Student: The target is Arabidopsis thaliana non-specific lipid transfer protein GPI-anchored 29: ASDCDTLVITLFPCLPFISIGGTADTPTASCCSSLKNILDTKPICLCEGLKKAPLGIKLNVTKSATLPVACKLNAPPVSACDSLPPASPPTANGQAPVWGSGWAPAPSPS

The starting antibody Fv is: VH: EVTLKESGPALVKPTQTLTLTCTFSGFSLSVYKVAVGWIRQPPGKALEWLANINKRGIKYYNPSLKNRLTISKDTSKNQVVLTMTNMDPVDTATYYCARLDYRVADVWGQGTMVTVSS VL: DIQMTQSPSSLSASVGDRVTITCLASEDIKMVLAWYQQKPGKAPKLLIYAAIYLYSGVPSRFSGSGSGTDYTLTISSLQPEDFATYYCQQVFTSSTTFGGGTKVEIK

Predicted starting complex, target first:
């Protein structure tokens, strides 16, 4: 199968950090390991995973956007995925890049 | 409101093939892509997963029953069908269909009891 | 195949008691676990998904916890309507597995 669900489900350990009402201030090692695997395997799936929470869980936009940085991983800005609008009504965001539509590779070294 | 209902024979003889149908009400499978699973429960015993069909039509089967099971989706009839071959009295159980989200069953049918006996 | 070991298989408790049910997975399932409640003659109902999140309409006395291989369902103050059988299910792999169930009976 080519869908992202198999990879995205491994991000469930990240939910305490990225969900609204989540209690974790930092992501766990298990969360960050799963994130790295997605980025190494099929990075566009991260956009799908941060757009659609399971069973109605609502994601904290700010924490979701910072997840790769909090895990010390290189990824495009999560805000570029169209699925991370501000808390305001659906209005035009700026011209942030979207995943899978021309995002340039992040620099590997710092 | 979304509901699911199982239908099929209440009694099956050993060696026969069981065909069960799960019918959705409250939305259209031709419009909405949903995942569906089948679970059974012998009287007084634990739940046992049988098969899933995901949103893209990819099928997954319980490995211990893999050669006996077939799951398919008929969106024109708003149905998911499970076929189980070579029925045996140990297969006597209540059979459930369920709607899945990330493989979690959030809506269950009421179940249908299938007895396998001569 | 991931094995789910649920304990205890049954317990007796009084209204108001705190009840704890555990599931142990044979390998890390990354919190991809659901809890279900089933009353006699009825289909199961979803209680908890992603190990810790209450499904819509589930009373707040139910909670889930755990990570890795060890998971727990807790009922903080047992009510008469909570006498039922409880099942965990790992859905981390495509070959999903239920625990053996825990029957909660009135003392």
């Amino acid at each position: 199968a080519s869908d992202c669900d198999t990879l995205v489900i491994t991000l469930f350990p990240c939910l305490p950090f990225i969900s609204i009402g989540g209690t974790a201030d930092t992501p766990t090692a298990s969360c960050c390991s799963s994130l790295k695997n997605i980025l190494d395997t099929k990075p566009i799936c991260l956009c799908e995973g941060l757009k659609k929470a399971p069973l109605g869980i609502k994601l904290n936009v700010t924490k979701s956007a910072t997840l790769p940085v909090a895990c010390k991983l290189n990824a495009p800005p999560v805000s570029a995925c169209d699925s991370l609008p501000p808390a305001s009504p659906p209005t035009a965001n700026g011209q942030a890049p979207v995943w899978g539509s021309g995002w340039a590779p992040a620099p590997s070294p710092s | 409101e979304v509901t699911l209902k199982e239908s099929g024979p209440a009694l099956v003889k050993p060696t026969q093939t069981l065909t069960l149908t799960c019918t959705f009400s409250g939305f259209s499978l031709s419009v909405y892509k949903v995942a569906v699973g089948w679970i059974r429960q012998p009287p007084g015993k634990a739940l046992e997963w049988l098969a899933n069909i995901n949103k893209r039509g990819i099928k997954y089967y319980n490995p211990s029953l893999k050669n006996r099971l077939t799951i398919s989706k008929d969106t024109s009839k708003n149905q998911v069908v499970l076929t189980m071959t070579n029925m045996d009295p140990v297969d006597t159980a209540t059979y459930y269909c369920a709607r899945l989200d990330y493989r979690v069953a959030d809506v269950w049918g009421q179940g249908t009891m299938v007895t396998v006996s001569s | 195949d991931i094995q789910m070991t649920q304990s205890p298989s049954s317990l007796s408790a009084s209204v108001g008691d705190r009840v704890t049910i555990t599931c142990l997975a044979s390998e890390d399932i990354k919190m991809v676990l659901a809890w279900y409640q089933q009353k006699p003659g009825k289909a199961p109902k979803l209680l908890i998904y992603a190990a810790i999140y209450l499904y819509s309409g589930v009373p707040s006395r139910f909670s889930g916890s755990g990570s890795g291989t060890d998971y727990t369902l807790t009922i903080s103050s047992l009510q008469p309507e909570d006498f039922a059988t409880y099942y965990c299910q790992q859905v981390f792999t495509s070959s999903t597995t239920f625990g053996g169930g825990t029957k909660v009976e009135i003392k």

Where do they meet?

Tutor: The antibody covers a hydrophobic patch formed by helix residues Val8, Ile9, Phe12 and Pro13 and loop residues Pro54, Leu55 and Ile57, bordered by charged Asp3, Asp5 and Lys52. All structures and binding effects here are computed, not measured. HC and LC mark the antibody's heavy and light chains, each numbered sequentially; residues without a chain label are the target's.

Student: What does valine in place of HC Tyr102 do?

Tutor: The predicted effect is neutral, so the start remains the running best. Valine still touches Ile9, Phe12 and Pro54, but gives up Asp5, Val8 and a hydrogen bond to the Lys52 backbone. New contacts from other HC loops may compensate.

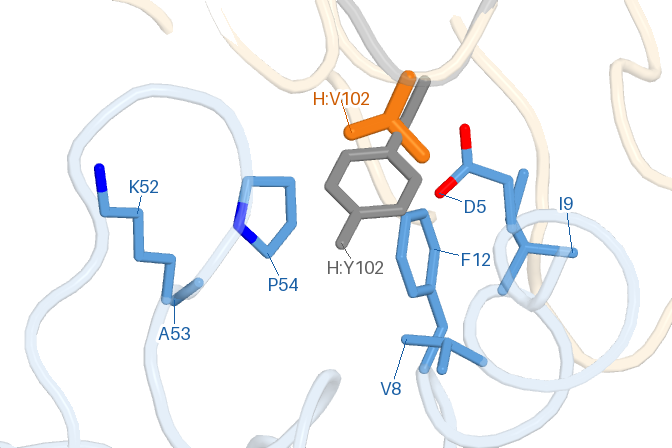
Valine (orange) in place of HC Tyr102 (gray), with target residues including Ile9, Phe12 and Pro54 in blue. Only one of the repeated predictions is pictured each time, with dashes for its possible hydrogen bonds; the text goes by what most predictions agree on, which may be fewer bonds.

Student: And phenylalanine in place of HC Tyr102, with alanine in place of LC Val32?

Tutor: This mutant is strongly favored by the calculation and becomes the running best. Phenylalanine keeps Asp5, Val8, Ile9 and Pro54 but loses Phe12 and the Lys52 bond. Alanine leaves Ile9 and stays against Phe12, while LC Lys30 gains hydrogen bonds to Ser30 and Ser33. Less bulk may let the light chain settle, though neither mutation can be credited alone.

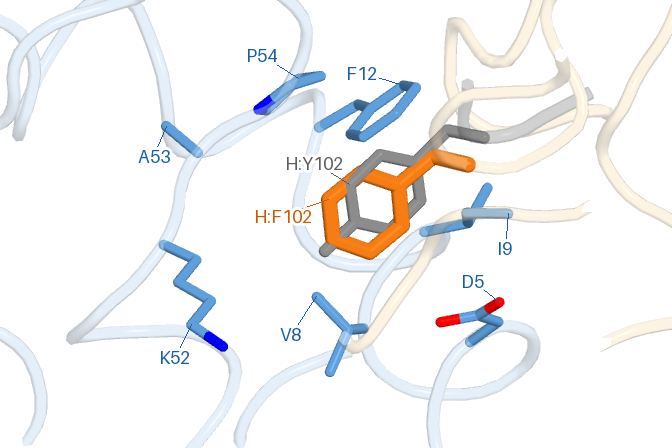
Phenylalanine in place of HC Tyr102, shown with Val8, Ile9 and Pro54.

Student: What about isoleucine in place of HC Phe102 and valine in place of LC Tyr53?

Tutor: The prediction hardly moves, and neither is kept. Isoleucine trades Asp5, Val8 and Ile9 for Phe12 and Leu55. Valine only grazes Leu15, whereas tyrosine lies against Leu15 and Ile57 and bonds to Ser19. Added HC contacts may offset the losses.

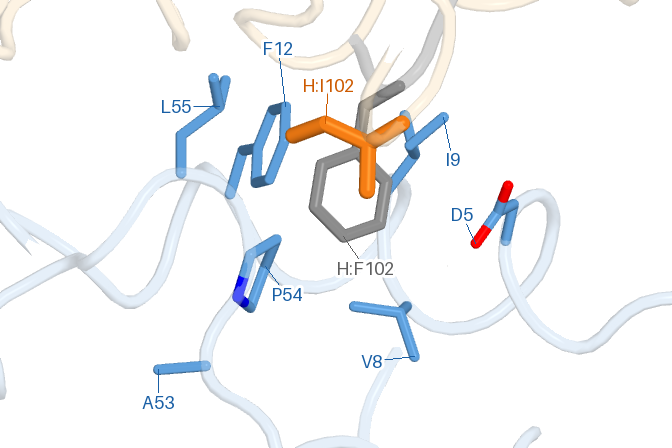
Isoleucine in place of HC Phe102, shown with Phe12, Pro54 and Leu55.

Student: Isoleucine in place of LC Met31, plus phenylalanine in place of LC Ala50?

Tutor: The predicted effect is strongly negative. Isoleucine keeps Pro13 and adds Phe12, and the new ring reaches beyond alanine's Phe12 contact to Leu15, Pro54, Leu55 and Ile57. However, LC Lys30 loses bonds to Ser30 and Ser33. The bulk may wedge the light chain out of position, so more contact need not mean a better fit.

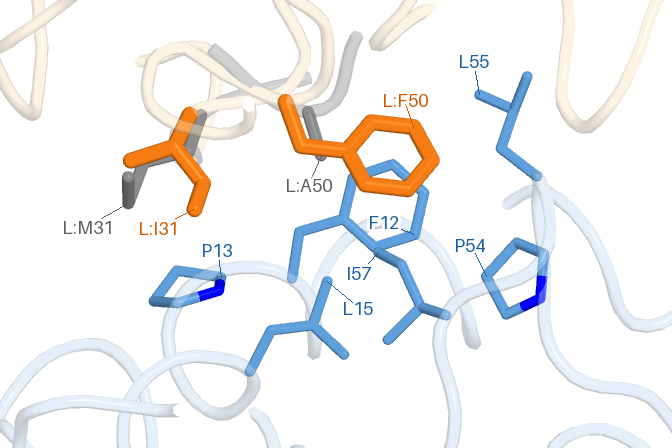
Isoleucine in place of LC Met31 and phenylalanine in place of LC Ala50, with Phe12, Pro13 and Leu55.

Student: How does glycine in place of HC Arg103 fare?

Tutor: The calculation is indifferent, so arginine stays. Its hydrogen bond to Thr6 and packing against Thr6 and Ile9 disappear with glycine. HC Arg56 gains a salt bridge to Glu48, which may balance that.

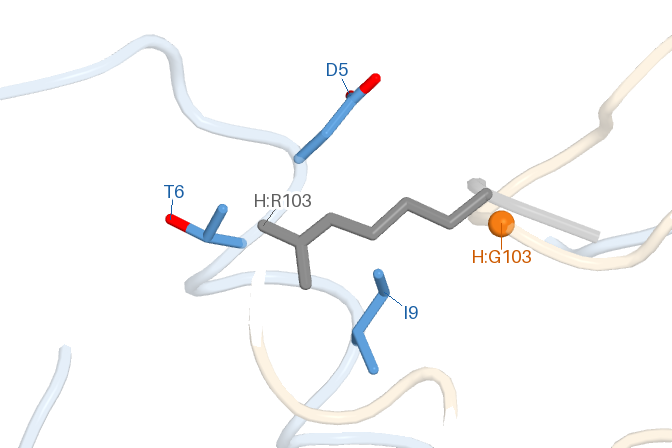
Glycine in place of HC Arg103, shown with Asp5, Thr6 and Ile9.

Student: Leucine in place of HC Asp101, with threonine in place of LC Ala50?

Tutor: That pair is disfavored by the calculation. Leucine touches Leu55 and threonine touches Phe12, just as their predecessors do, so the direct contacts explain little. Elsewhere, LC Lys30 again loses hydrogen bonds and LC Tyr49 leaves Pro54.

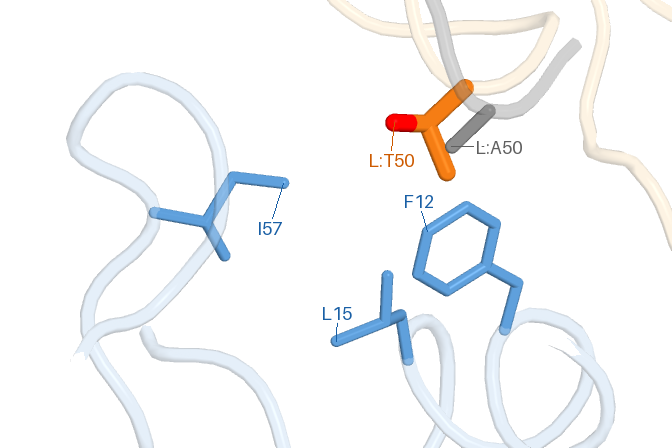
Threonine in place of LC Ala50, shown with Phe12, Leu15 and Ile57.

Student: What of phenylalanine in place of HC Lys33 and tyrosine in place of HC Lys55?

Tutor: The predicted effect is positive, and both join the running best. Phenylalanine exchanges lysine's bond to the Ala53 backbone for packing across Cys4, Asp5, Val8, Glu48 and Gly49. Tyrosine hydrogen-bonds to Glu48 from a position previously without a steady partner. Together they probably extend the interface over these helices.

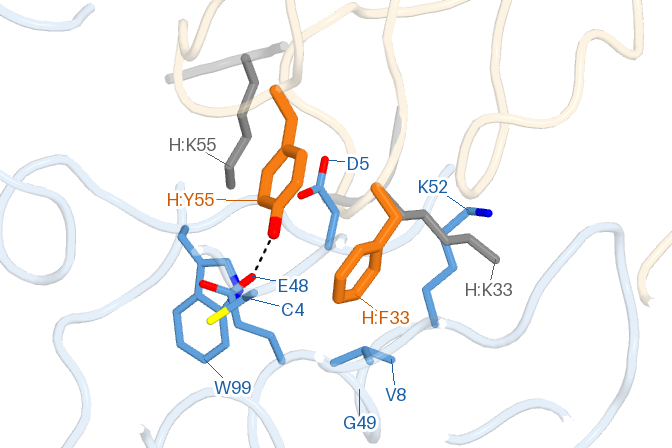
Phenylalanine in place of HC Lys33 and tyrosine in place of HC Lys55, with Asp5, Val8 and Glu48, the old binder overlaid on the new pose.

Student: Aspartate in place of HC Tyr32, and serine in place of LC Lys30?

Tutor: This has a large negative predicted effect. Aspartate loses tyrosine's packing against Glu48 and Lys51, and Glu48 may repel it. Serine keeps Pro13 but seems too short for lysine's bonds to Ser30, Ser33 and Ser34. The pose also shifts, and either mutation could be responsible.

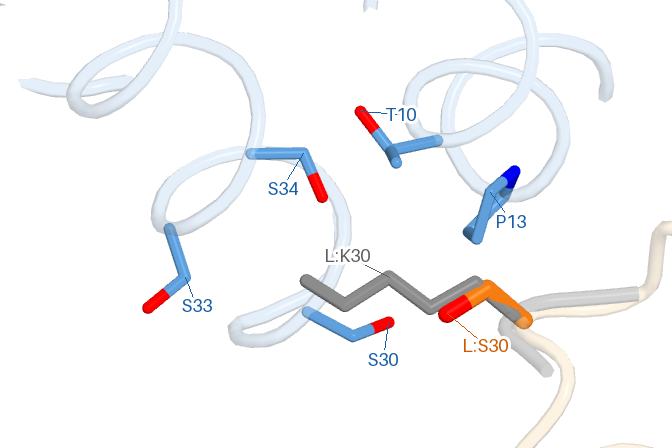
Serine in place of LC Lys30, shown with Pro13, Ser30, Ser33 and Ser34.

Student: And valine in place of HC Tyr32, with tryptophan in place of HC Gly57?

Tutor: They are neither favored nor disfavored, so the running best stands. Valine holds on to Glu48 and swaps Lys51 for Lys52, suggesting that a ring is optional there. Tryptophan, like glycine, finds no lasting contact.

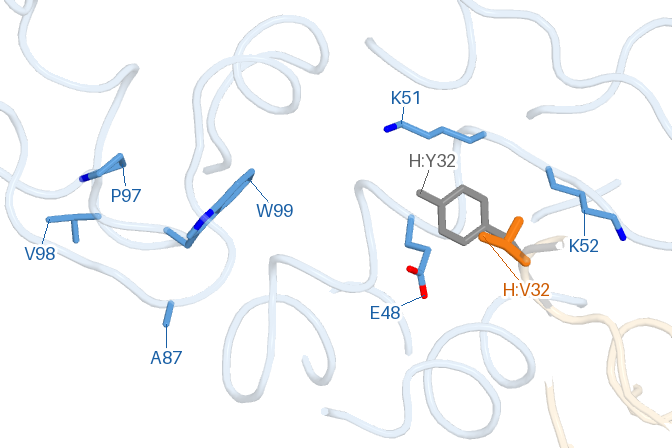
Valine in place of HC Tyr32, shown with Glu48, Lys51 and Lys52.

Student: What happens with tyrosine in place of HC Phe102?

Tutor: It is favored by the calculation and carried forward. Both rings rest against Val8, Ile9, Phe12, Lys52, Ala53 and Pro54, but tyrosine adds a hydrogen bond to the Lys52 backbone. With only a hydroxyl changed, that bond is the likely reason.

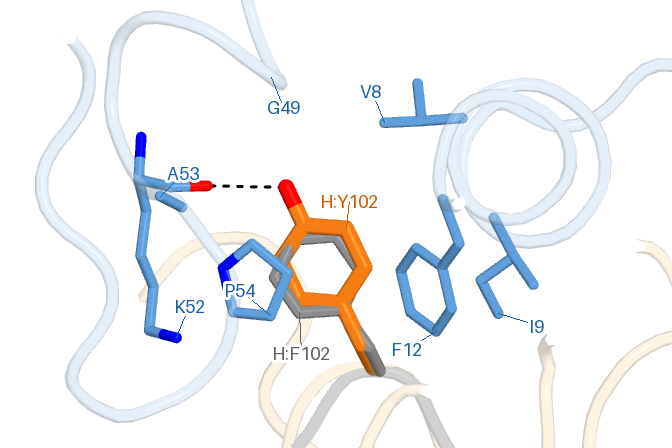
Tyrosine in place of HC Phe102, shown with Val8, Phe12 and Lys52.

Student: Asparagine in place of HC Arg103, plus tryptophan in place of LC Ala32?

Tutor: The calculation strongly disfavors this mutant. Asparagine loses Thr6 and Ile9. Tryptophan adds Ile9 and Pro54 to alanine's Phe12 contact, but HC Tyr102 comes away from Phe12. Since glycine is tolerated at HC 103, crowding by tryptophan is plausible, though this pair cannot establish it.

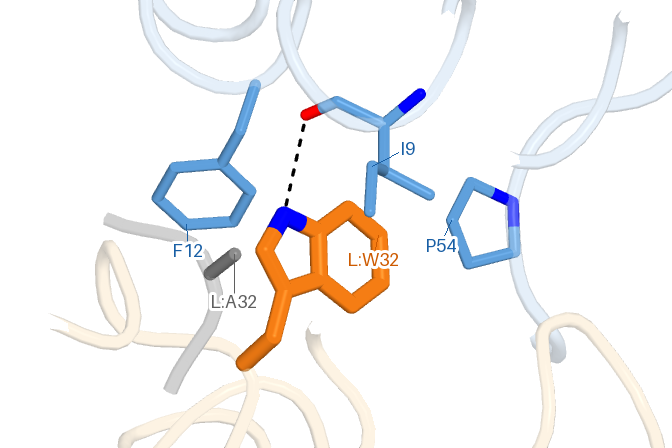
Tryptophan in place of LC Ala32, shown with Ile9, Phe12 and Pro54.

Student: How about lysine in place of HC Phe33 and isoleucine in place of HC Val104?

Tutor: Little change is predicted, and neither is adopted. Lysine touches Lys52 instead of the ring's broad helical patch, and isoleucine meets Phe12 where valine meets Leu55. Gains near the target's N-terminus may compensate, so the ring does not appear essential.

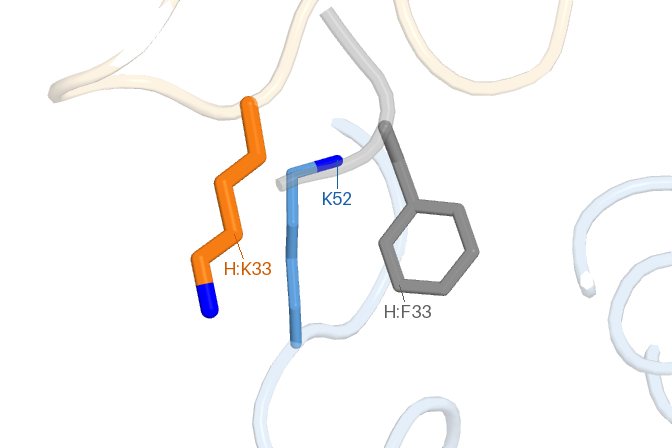
Lysine in place of HC Phe33, with Lys52, the old binder overlaid on the new pose.

Student: Histidine in place of LC Lys30?

Tutor: The predicted effect is neutral, leaving lysine in place. Histidine keeps Pro13 and bonds to Ser30 and Ser34, while exchanging Ser33 for the Thr10 backbone. Another polar side chain can apparently do this job.

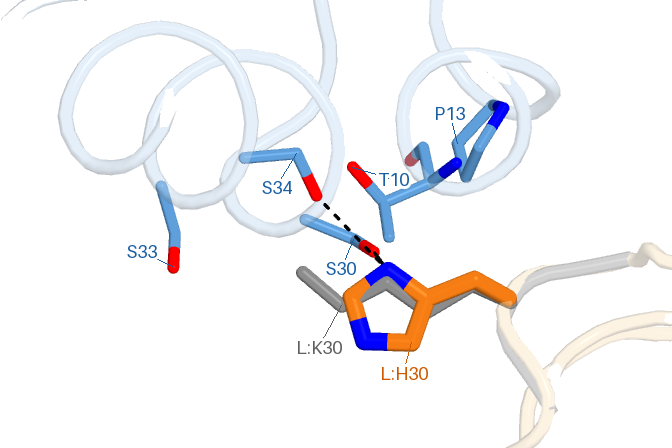
Histidine in place of LC Lys30, shown with Thr10, Pro13, Ser30 and Ser34.

Student: And tyrosine in place of HC Asp101, with valine in place of LC Tyr49?

Tutor: Here the predicted effect is negative. The new tyrosine hydrogen-bonds to Lys52 but forfeits aspartate's salt bridge there and its bond to the Leu55 backbone. Valine, at a framework position, keeps Leu55 but loses Ile57 and a bond to the Gly56 backbone. Both may loosen the modelled hold on this loop.

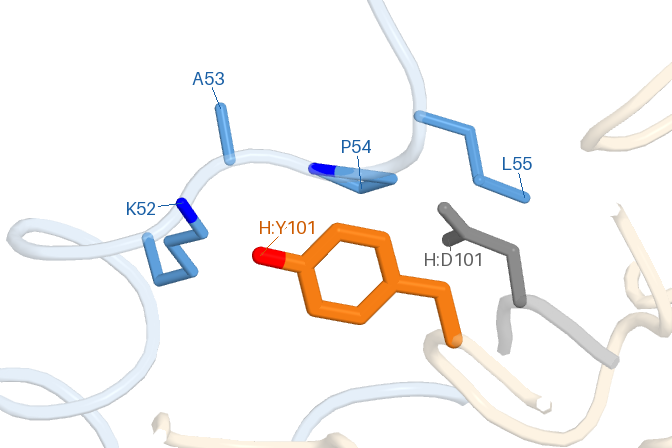
Tyrosine in place of HC Asp101, shown with Lys52, Pro54 and Leu55.

Student: Which design is best overall?

Tutor: The one carrying LC Ala32, HC Phe33 and HC Tyr55, with HC Tyr102 restored. It is strongly favored over the start, and its interface is confidently predicted: VH: EVTLKESGPALVKPTQTLTLTCTFSGFSLSVYFVAVGWIRQPPGKALEWLANINYRGIKYYNPSLKNRLTISKDTSKNQVVLTMTNMDPVDTATYYCARLDYRVADVWGQGTMVTVSS VL: DIQMTQSPSSLSASVGDRVTITCLASEDIKMALAWYQQKPGKAPKLLIYAAIYLYSGVPSRFSGSGSGTDYTLTISSLQPEDFATYYCQQVFTSSTTFGGGTKVEIK

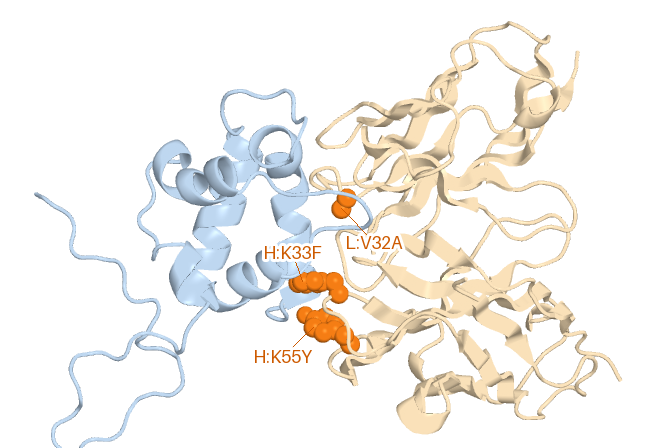
The final complex, with the target pale blue, the binder pale orange and side chains differing from the start as orange spheres.

Student: So what does this target want from a binder?

Tutor: The predictions favor a snug hydrophobic center with polar anchors around it. At HC 102, tyrosine covers Val8, Ile9, Phe12 and Pro54 while bonding to Lys52, although aliphatic residues are tolerated in earlier backgrounds. They favor small side chains beside Phe12, at LC 32 and LC 50, and the aromatic pair at HC 33 and HC 55 near Glu48.

They also favor keeping acidic HC Asp101 and aromatic LC Tyr49 against the loop from Lys52 to Ile57, a side chain that can pack at HC 32, and lysine or histidine at LC 30 to reach the target's serines. Much of this is inferred from paired mutations. The calculations argue against adding bulk at LC 32 or LC 50, and against stripping those surrounding anchors, even when new contacts appear elsewhere.